# Mutating a minibinder against a Devosia gene transfer agent family protein

Our target is a gene transfer agent family protein from Devosia.

Target sequence: MSRSGKTPPLDWADGTYEFALGWGELSELQDACNAGPFVVLARLASSQWRIEDVATTIRLGLIGSGVDPAKALKLIKTYVEARPQDLVVNASFARGILETSIVGAPEEPPGEPKRRRAKKASD

Starting binder: SQEEIEERYNGMLISALKIYVFIKKKVENMSKSHPLYDFLAQGKEEKKEFHINFTKELIEILKKGKTKRSKELLKEAEEVLKELQ

Modelled complex:
């Protein structure tokens, strides 16, 4: 379990992944979604998300945890964009990824990690 | 197959529950004066019973599975339930 804004390993798509949004990823998210990260999170938490909020958060979460950007994009195309029937569960992932980034904000030194959604569980 | 599709979806549901538990525990250890405390804590305790019941229902579904993957997911769901209670 990561304490530096990184999720624990999670089953997603075709495998097991960790997700993290550092400053660079949060900045890119803001540009891509045309909204600050807290606005994006509020939309995710209230079921008012845009499909870009979901796709971009997951993609950048993969990149922030070390996944190659080309692979991250391919995963998004295959498992998010091609699967609109999964959008609600992926929105729950996006919410959790972004919440994890916020909880891991720099108030504590790294080195001691120490744990949302809910699909049917919704906002 | 249809069974593989269901298993993938159930795995994603368990992972969403893991994130919920992860954040809830972090918030429980967070200073109430933290500028994001109220936002992150909003609704988490009120949804606790829902998440417990949802996890129990998922466990019952997973018990009917016969694959190695279903048995792995069952173990993960049972651990999540322990964390929720």
């Amino acid at each position: 379990m990561s304490r530096s804004g990184k999720t624990p390993p999670l089953d997603w798509a075709d495998g097991t992944y960790e997700f993290a949004l550092g400053w660079g990823e949060l900045s890119e998210l803001q540009d891509a979604c045309n909204a600050g990260p807290f606005v994006v999170l509020a939309r995710l938490a209230s079921s008012q998300w845009r499909i870009e909020d979901v796709a971009t958060t997951i993609r950048l979460g993969l990149i922030g945890s070390g996944v190659d950007p080309a692979k991250a994009l391919k995963l998004i195309k295959t498992y998010v964009e091609a699967r609109p029937q999964d959008l609600v569960v992926n929105a729950s992932f996006a919410r959790g990824i972004l919440e994890t980034s916020i909880v891991g904000a720099p108030e504590e030194p790294p080195g001691e990690p120490k744990r949302r959604r809910a699909k049917k569980a919704s906002d | 197959s249809q069974e593989e599709i269901e298993e993938r979806y159930n795995g994603m549901l368990i992972s969403a529950l893991k994130i919920y538990v992860f954040i809830k525990k972090k918030v429980e250890n967070m200073s109430k004066s933290h500028p994001l405390y109220d936002f992150l804590a909003q609704g988490k305790e009120e949804k606790k019973e829902f998440h417990i019941n949802f996890t129990k229902e998922l466990i019952e579904i997973l018990k009917k599975g016969k694959t190695k993957r279903s048995k792995e997911l069952l173990k993960e769901a049972e651990e999540v339930l322990k964390e929720l209670q």

Every structure and ranking we discuss comes from prediction, with no affinity measured in the laboratory.

## Round 1: S15H+K44I

We begin with S15H+K44I, which ranks worse than the starting design, our parent. Binder S15, on helix 1, touches target L10 and F93 and hydrogen-bonds to the backbone of target D11. K44, on helix 2, forms a salt bridge with target E99, which isoleucine cannot do. The variant has no reliable placement, so we keep the parent.

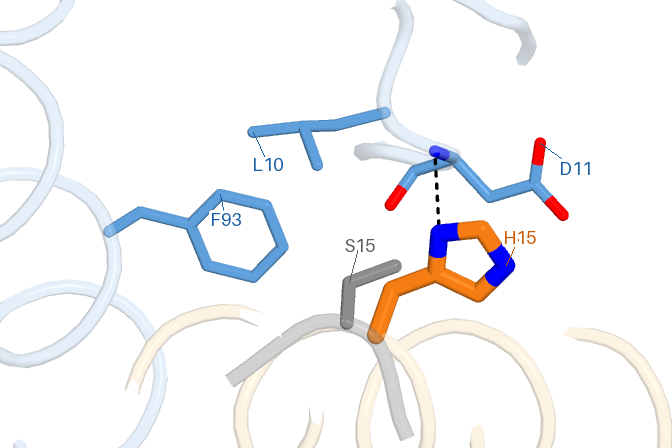
S15H near target L10, D11 and F93, with the old side chain gray, the new one orange and target residues blue. These views use one predicted model apiece and draw its polar contacts as dashes; some don't hold up in repeat predictions, and the text doesn't count them.

## Round 2: R8M+K18V+F22M+R69Y

These four mutations rank far worse, and their binding geometry is uncertain. Binder R8 sits near target R83, and K18 grazes target L10. We also give up the F22 ring against target P8 and T100, and the R69 salt bridge to target D11. Either loss could be costly, but neither is isolated.

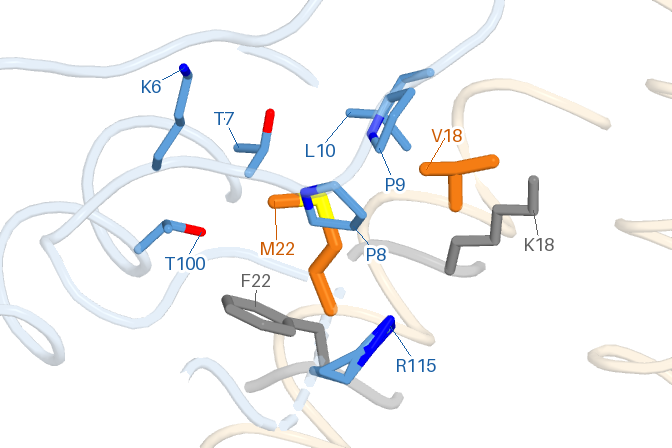
F22M and K18V, overlaid on the parent's pose, near target P8, L10 and T100.

## Round 3: I19W+F22I+K26W+F50E

This set is predicted to impair binding severely, leaving no dependable pose. Binder I19 nestles against target L10, F93 and G96, where tryptophan may be too bulky. F22 loses its ring again, K26 changes beside target V103, and F50, away from the interface, gains a charge.

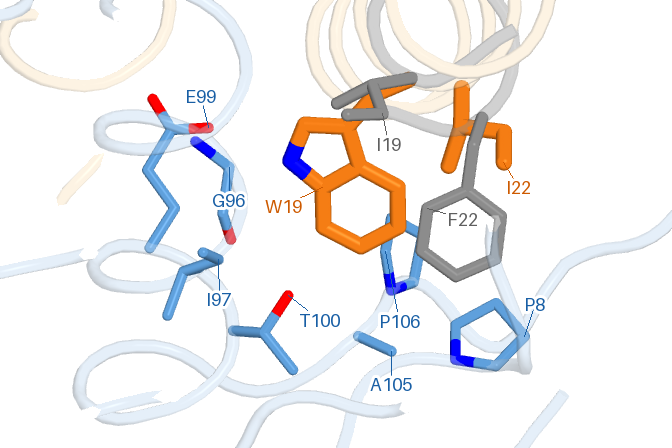
I19W and F22I near target P8, G96 and T100.

## Round 4: L17D+V21D

The two aspartates rank far worse and cannot be placed convincingly. Neither original residue has a lasting target contact. Perhaps replacing hydrophobic side chains with charges destabilizes the binder's first helix.

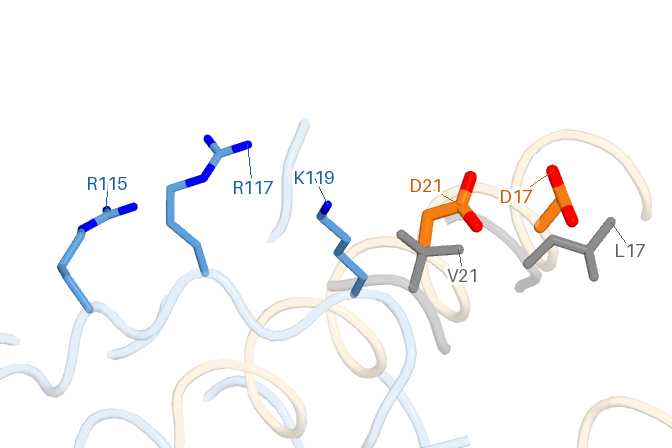
L17D and V21D with target R115, R117 and K119.

## Round 5: R8M

On its own, R8M ranks better and becomes the parent. The binder's arginine puts a positive charge beside target R83. Methionine is neutral and flexible, and it settles against target A13, Y79 and R83. We can infer that it trades repulsion for useful packing.

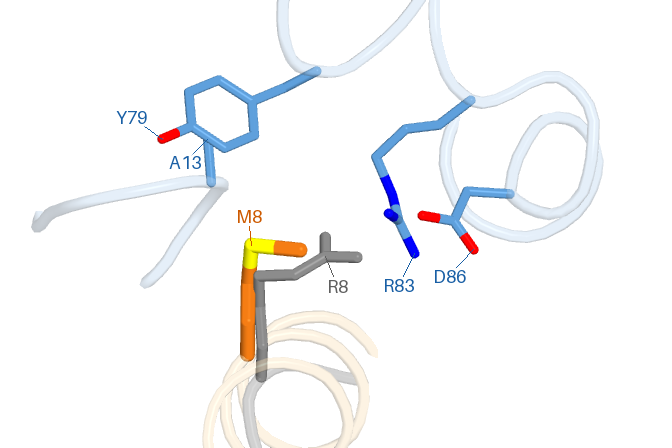
R8M among target A13, Y79 and R83.

## Round 6: F22T+L40V

With F22T+L40V, the design ranks far worse and its pose becomes unreliable. Binder F22 covers target P8 and T100, while L40 reaches target E99 and V103. Both replacements are shorter and branch near the backbone, so they may lose reach and weaken their helices.

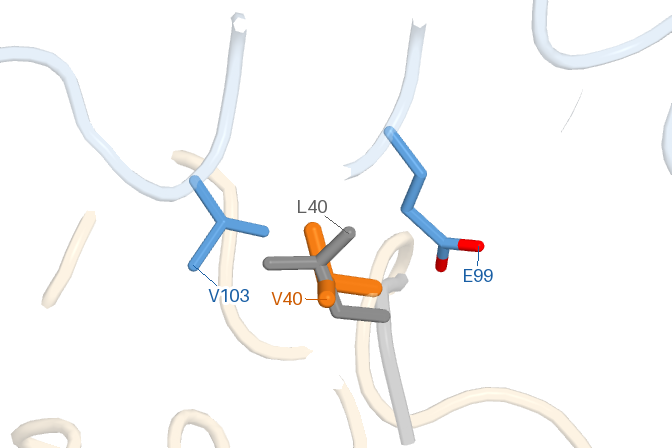
L40V beside target E99 and V103.

## Round 7: S15H

S15H alone is predicted to impair binding greatly. Binder S15 fits against target L10 and F93 while bonding to the D11 backbone. With histidine, no trustworthy arrangement emerges, suggesting that this particular parent struggles to accommodate the ring.

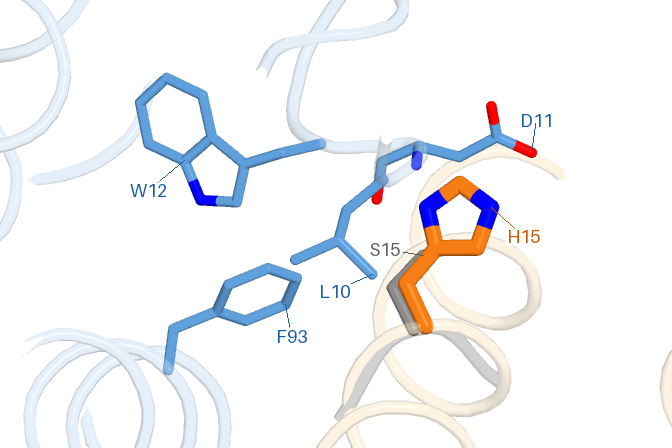
S15H, overlaid on the parent's pose, near target L10, D11 and F93.

## Round 8: I5W+G11F

Next comes I5W+G11F, which ranks far worse, with no credible docking. Binder I5 only brushes target R83, and binder G11 only brushes target D11. Large aromatic rings may crowd these margins of the interface.

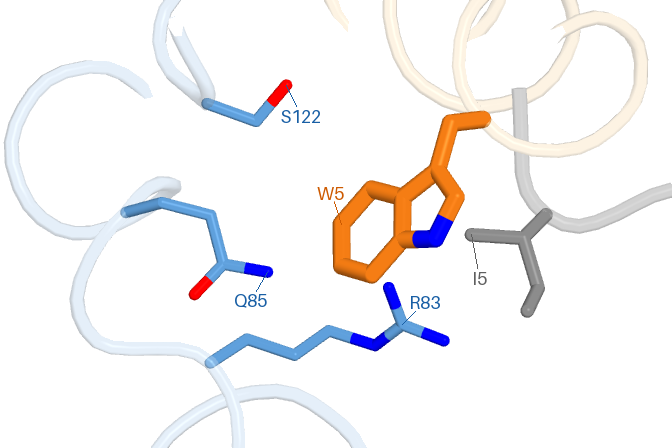
I5W near target R83 and Q85.

## Round 9: M8Y

M8Y ranks about level with the parent. Tyrosine meets the same target residues as methionine: A13, Y79 and R83. Nearby, binder M12 exchanges target F93 for D86, and binder Y9 leaves D86. The site seems to accept either uncharged side chain, and we stay with methionine.

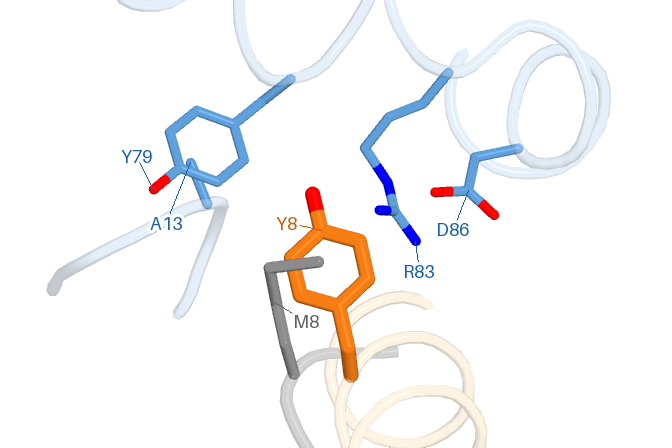
M8Y among target A13, Y79 and R83.

## Round 10: Y9L+I19L

This pair is predicted to improve binding, and we carry it forward. Binder Y9 rests on target D86 and V89, which leucine merely skims. At position 19, leucine keeps target L10 and G96 but swaps F93 for T7. Several contacts elsewhere disappear, so packing does not readily explain the gain. Leucine's preference for helices may contribute.

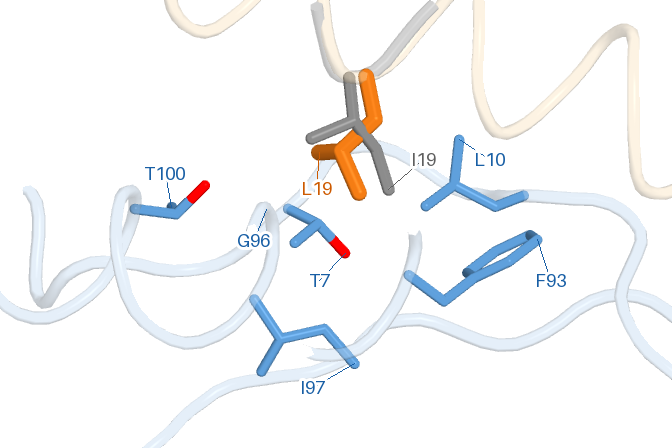
I19L near target T7, L10, F93 and G96.

## Round 11: M30R

M30R ranks far worse. From a binder loop, methionine lies against target V103, whereas arginine hydrogen-bonds to that residue's backbone. Binder L36 and L40 also lose target F38 and E99, although K18 and V27 gain contacts. The new bond apparently cannot replace the lost packing.

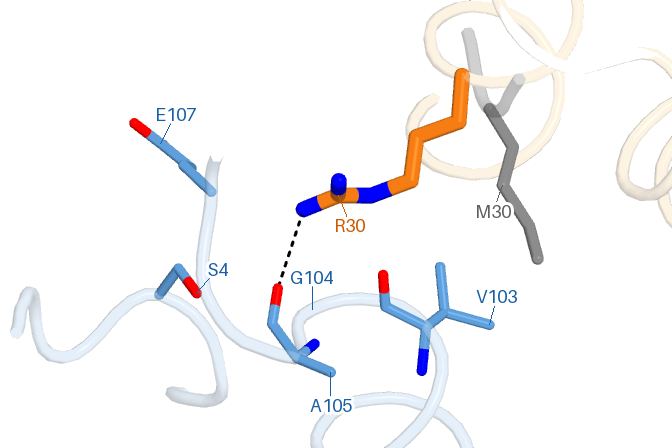
M30R near target V103, G104 and A105.

## Round 12: M8R+L19I

Restoring these two starting residues ranks far worse, and the binder shifts. Arginine abandons target Y79 and R83 and scarcely reaches A13, while isoleucine trades target T7 for F93. That fits round 5's preference at position 8, though both mutations may matter.

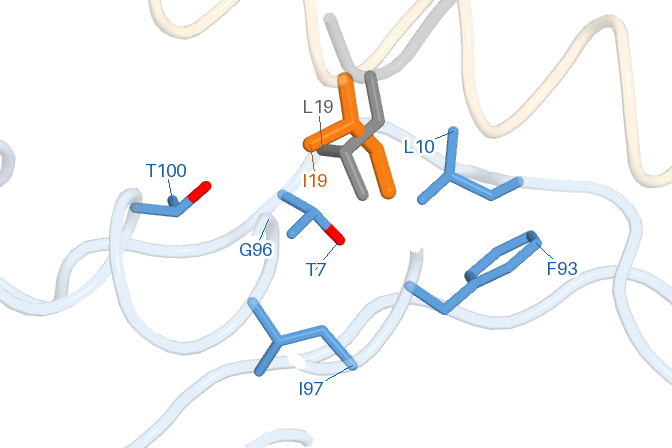
L19I near target T7, L10, F93 and G96.

## Round 13: S15I+I23H

Here we get a far worse ranking for S15I+I23H, and an unresolved pose. Isoleucine lacks the hydroxyl that binder S15 can offer the target D11 backbone. Histidine brings a polar ring to position 23, close against target G96 and E99. Either could disturb the fit.

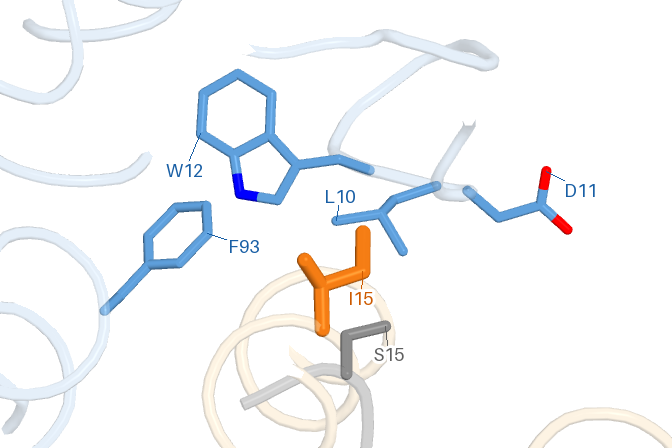
S15I near target L10, D11 and F93.

## Round 14: I23K+L40K

The two lysines are predicted to impair binding heavily. Binder I23 and L40 both touch target E99, so positive charges might look attractive. Yet no reliable complex results, perhaps because these positions need nonpolar contact with the target helix.

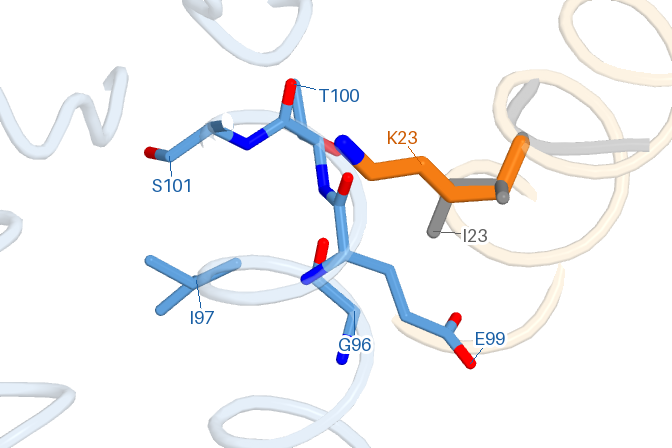
I23K, overlaid on the parent's pose, near target G96, E99 and T100.

## Round 15: L9I+F39R+L40F+E76N

This combination ranks worse. Binder I9 leans on target D86, and F40 moves from target E99 to V103. Position 76 sheds a negative charge near target D11, but R39 loses the phenylalanine's contact with target L41. That hydrophobic loss may outweigh new contacts elsewhere, though we cannot separate the mutations.

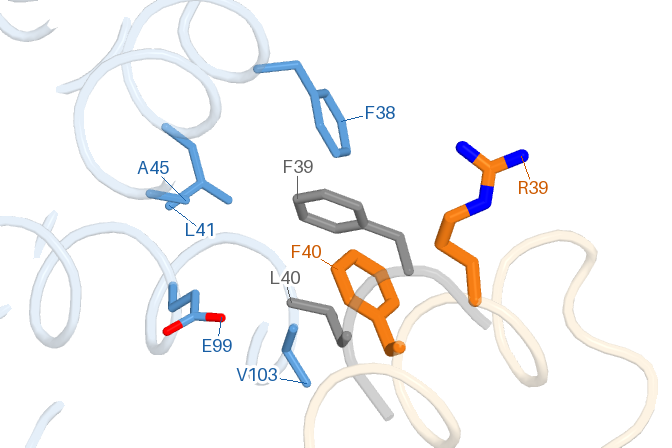
L40F and F39R near target F38, L41, E99 and V103.

## Round 16: I23V+K47R

I23V+K47R ranks better, giving us a new parent. Binder V23 retains target G96 and E99. Where K47 has no stable contact, arginine lies along target R95, despite their like charges, and forms a salt bridge with target E99. Binder K44 and L40 both release E99, while F39 gains target A42. Arginine may be the better partner for that glutamate, but valine could also contribute.

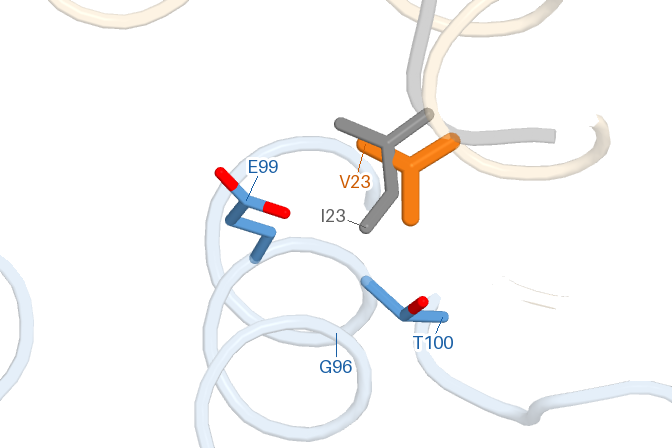
I23V near target G96, E99 and T100.

## Round 17: S15H+L36A+K44I+H51N

These mutations are predicted to improve binding, and we keep them. Binder H15 retains target L10 and the D11 backbone hydrogen bond while leaving F93. A36 still touches target F38, positions 44 and 51 stay off the target, and L40 regains target E99.

Remember that S15H+K44I ranks worse in round 1. With binder R47 now holding the salt bridge, K44 is plausibly dispensable. Why histidine is now tolerated, unlike in round 7, the contacts do not explain.

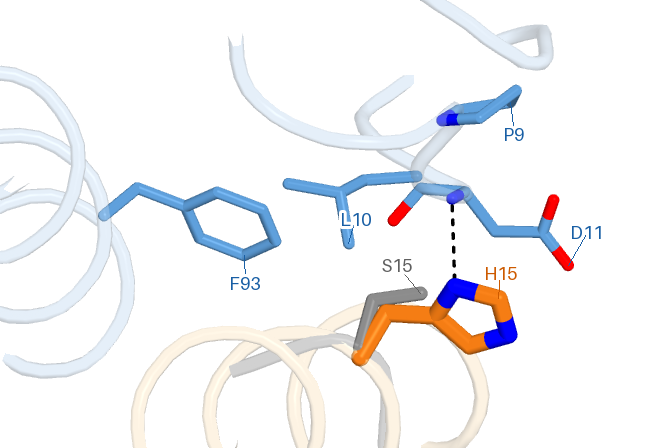
S15H near target L10, D11 and F93.

## The final design

Our best design comes from round 17. It carries R8M+Y9L+S15H+I19L+I23V+L36A+K44I+K47R+H51N, ranks far better than the start and has a confidently predicted interface.

Final binder: SQEEIEEMLNGMLIHALKLYVFVKKKVENMSKSHPAYDFLAQGIEERKEFNINFTKELIEILKKGKTKRSKELLKEAEEVLKELQ

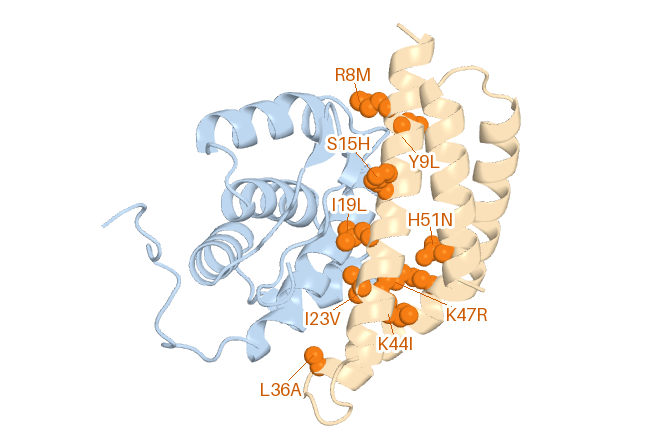
The final complex, with the target pale blue, the binder pale orange and side chains changed from the start as orange spheres.

## What the target wants

The predictions favor a largely nonpolar face on binder helix 1. Position 8 suits methionine or tyrosine against target A13, Y79 and R83. Binder M12, L13, A16 and L19 cover the patch around target L10, V89 and F93, while F22 meets target P8 and T100. Compact V23 and nonpolar L40 touch target E99, M30 covers target V103, and F39 meets target F38, L41 and A42.

The favored polar links are binder R47 to target E99, binder R69 to target D11, and a hydrogen bond from position 15 to the D11 backbone, using serine or, in the final context, histidine.

On these predictions, we would avoid arginine at binder positions 8 and 30. More tentatively, since the mutations come in groups, we would keep F22, avoid large aromatics at 5, 11 and 19, and leave 17, 21, 23, 39 and 40 uncharged.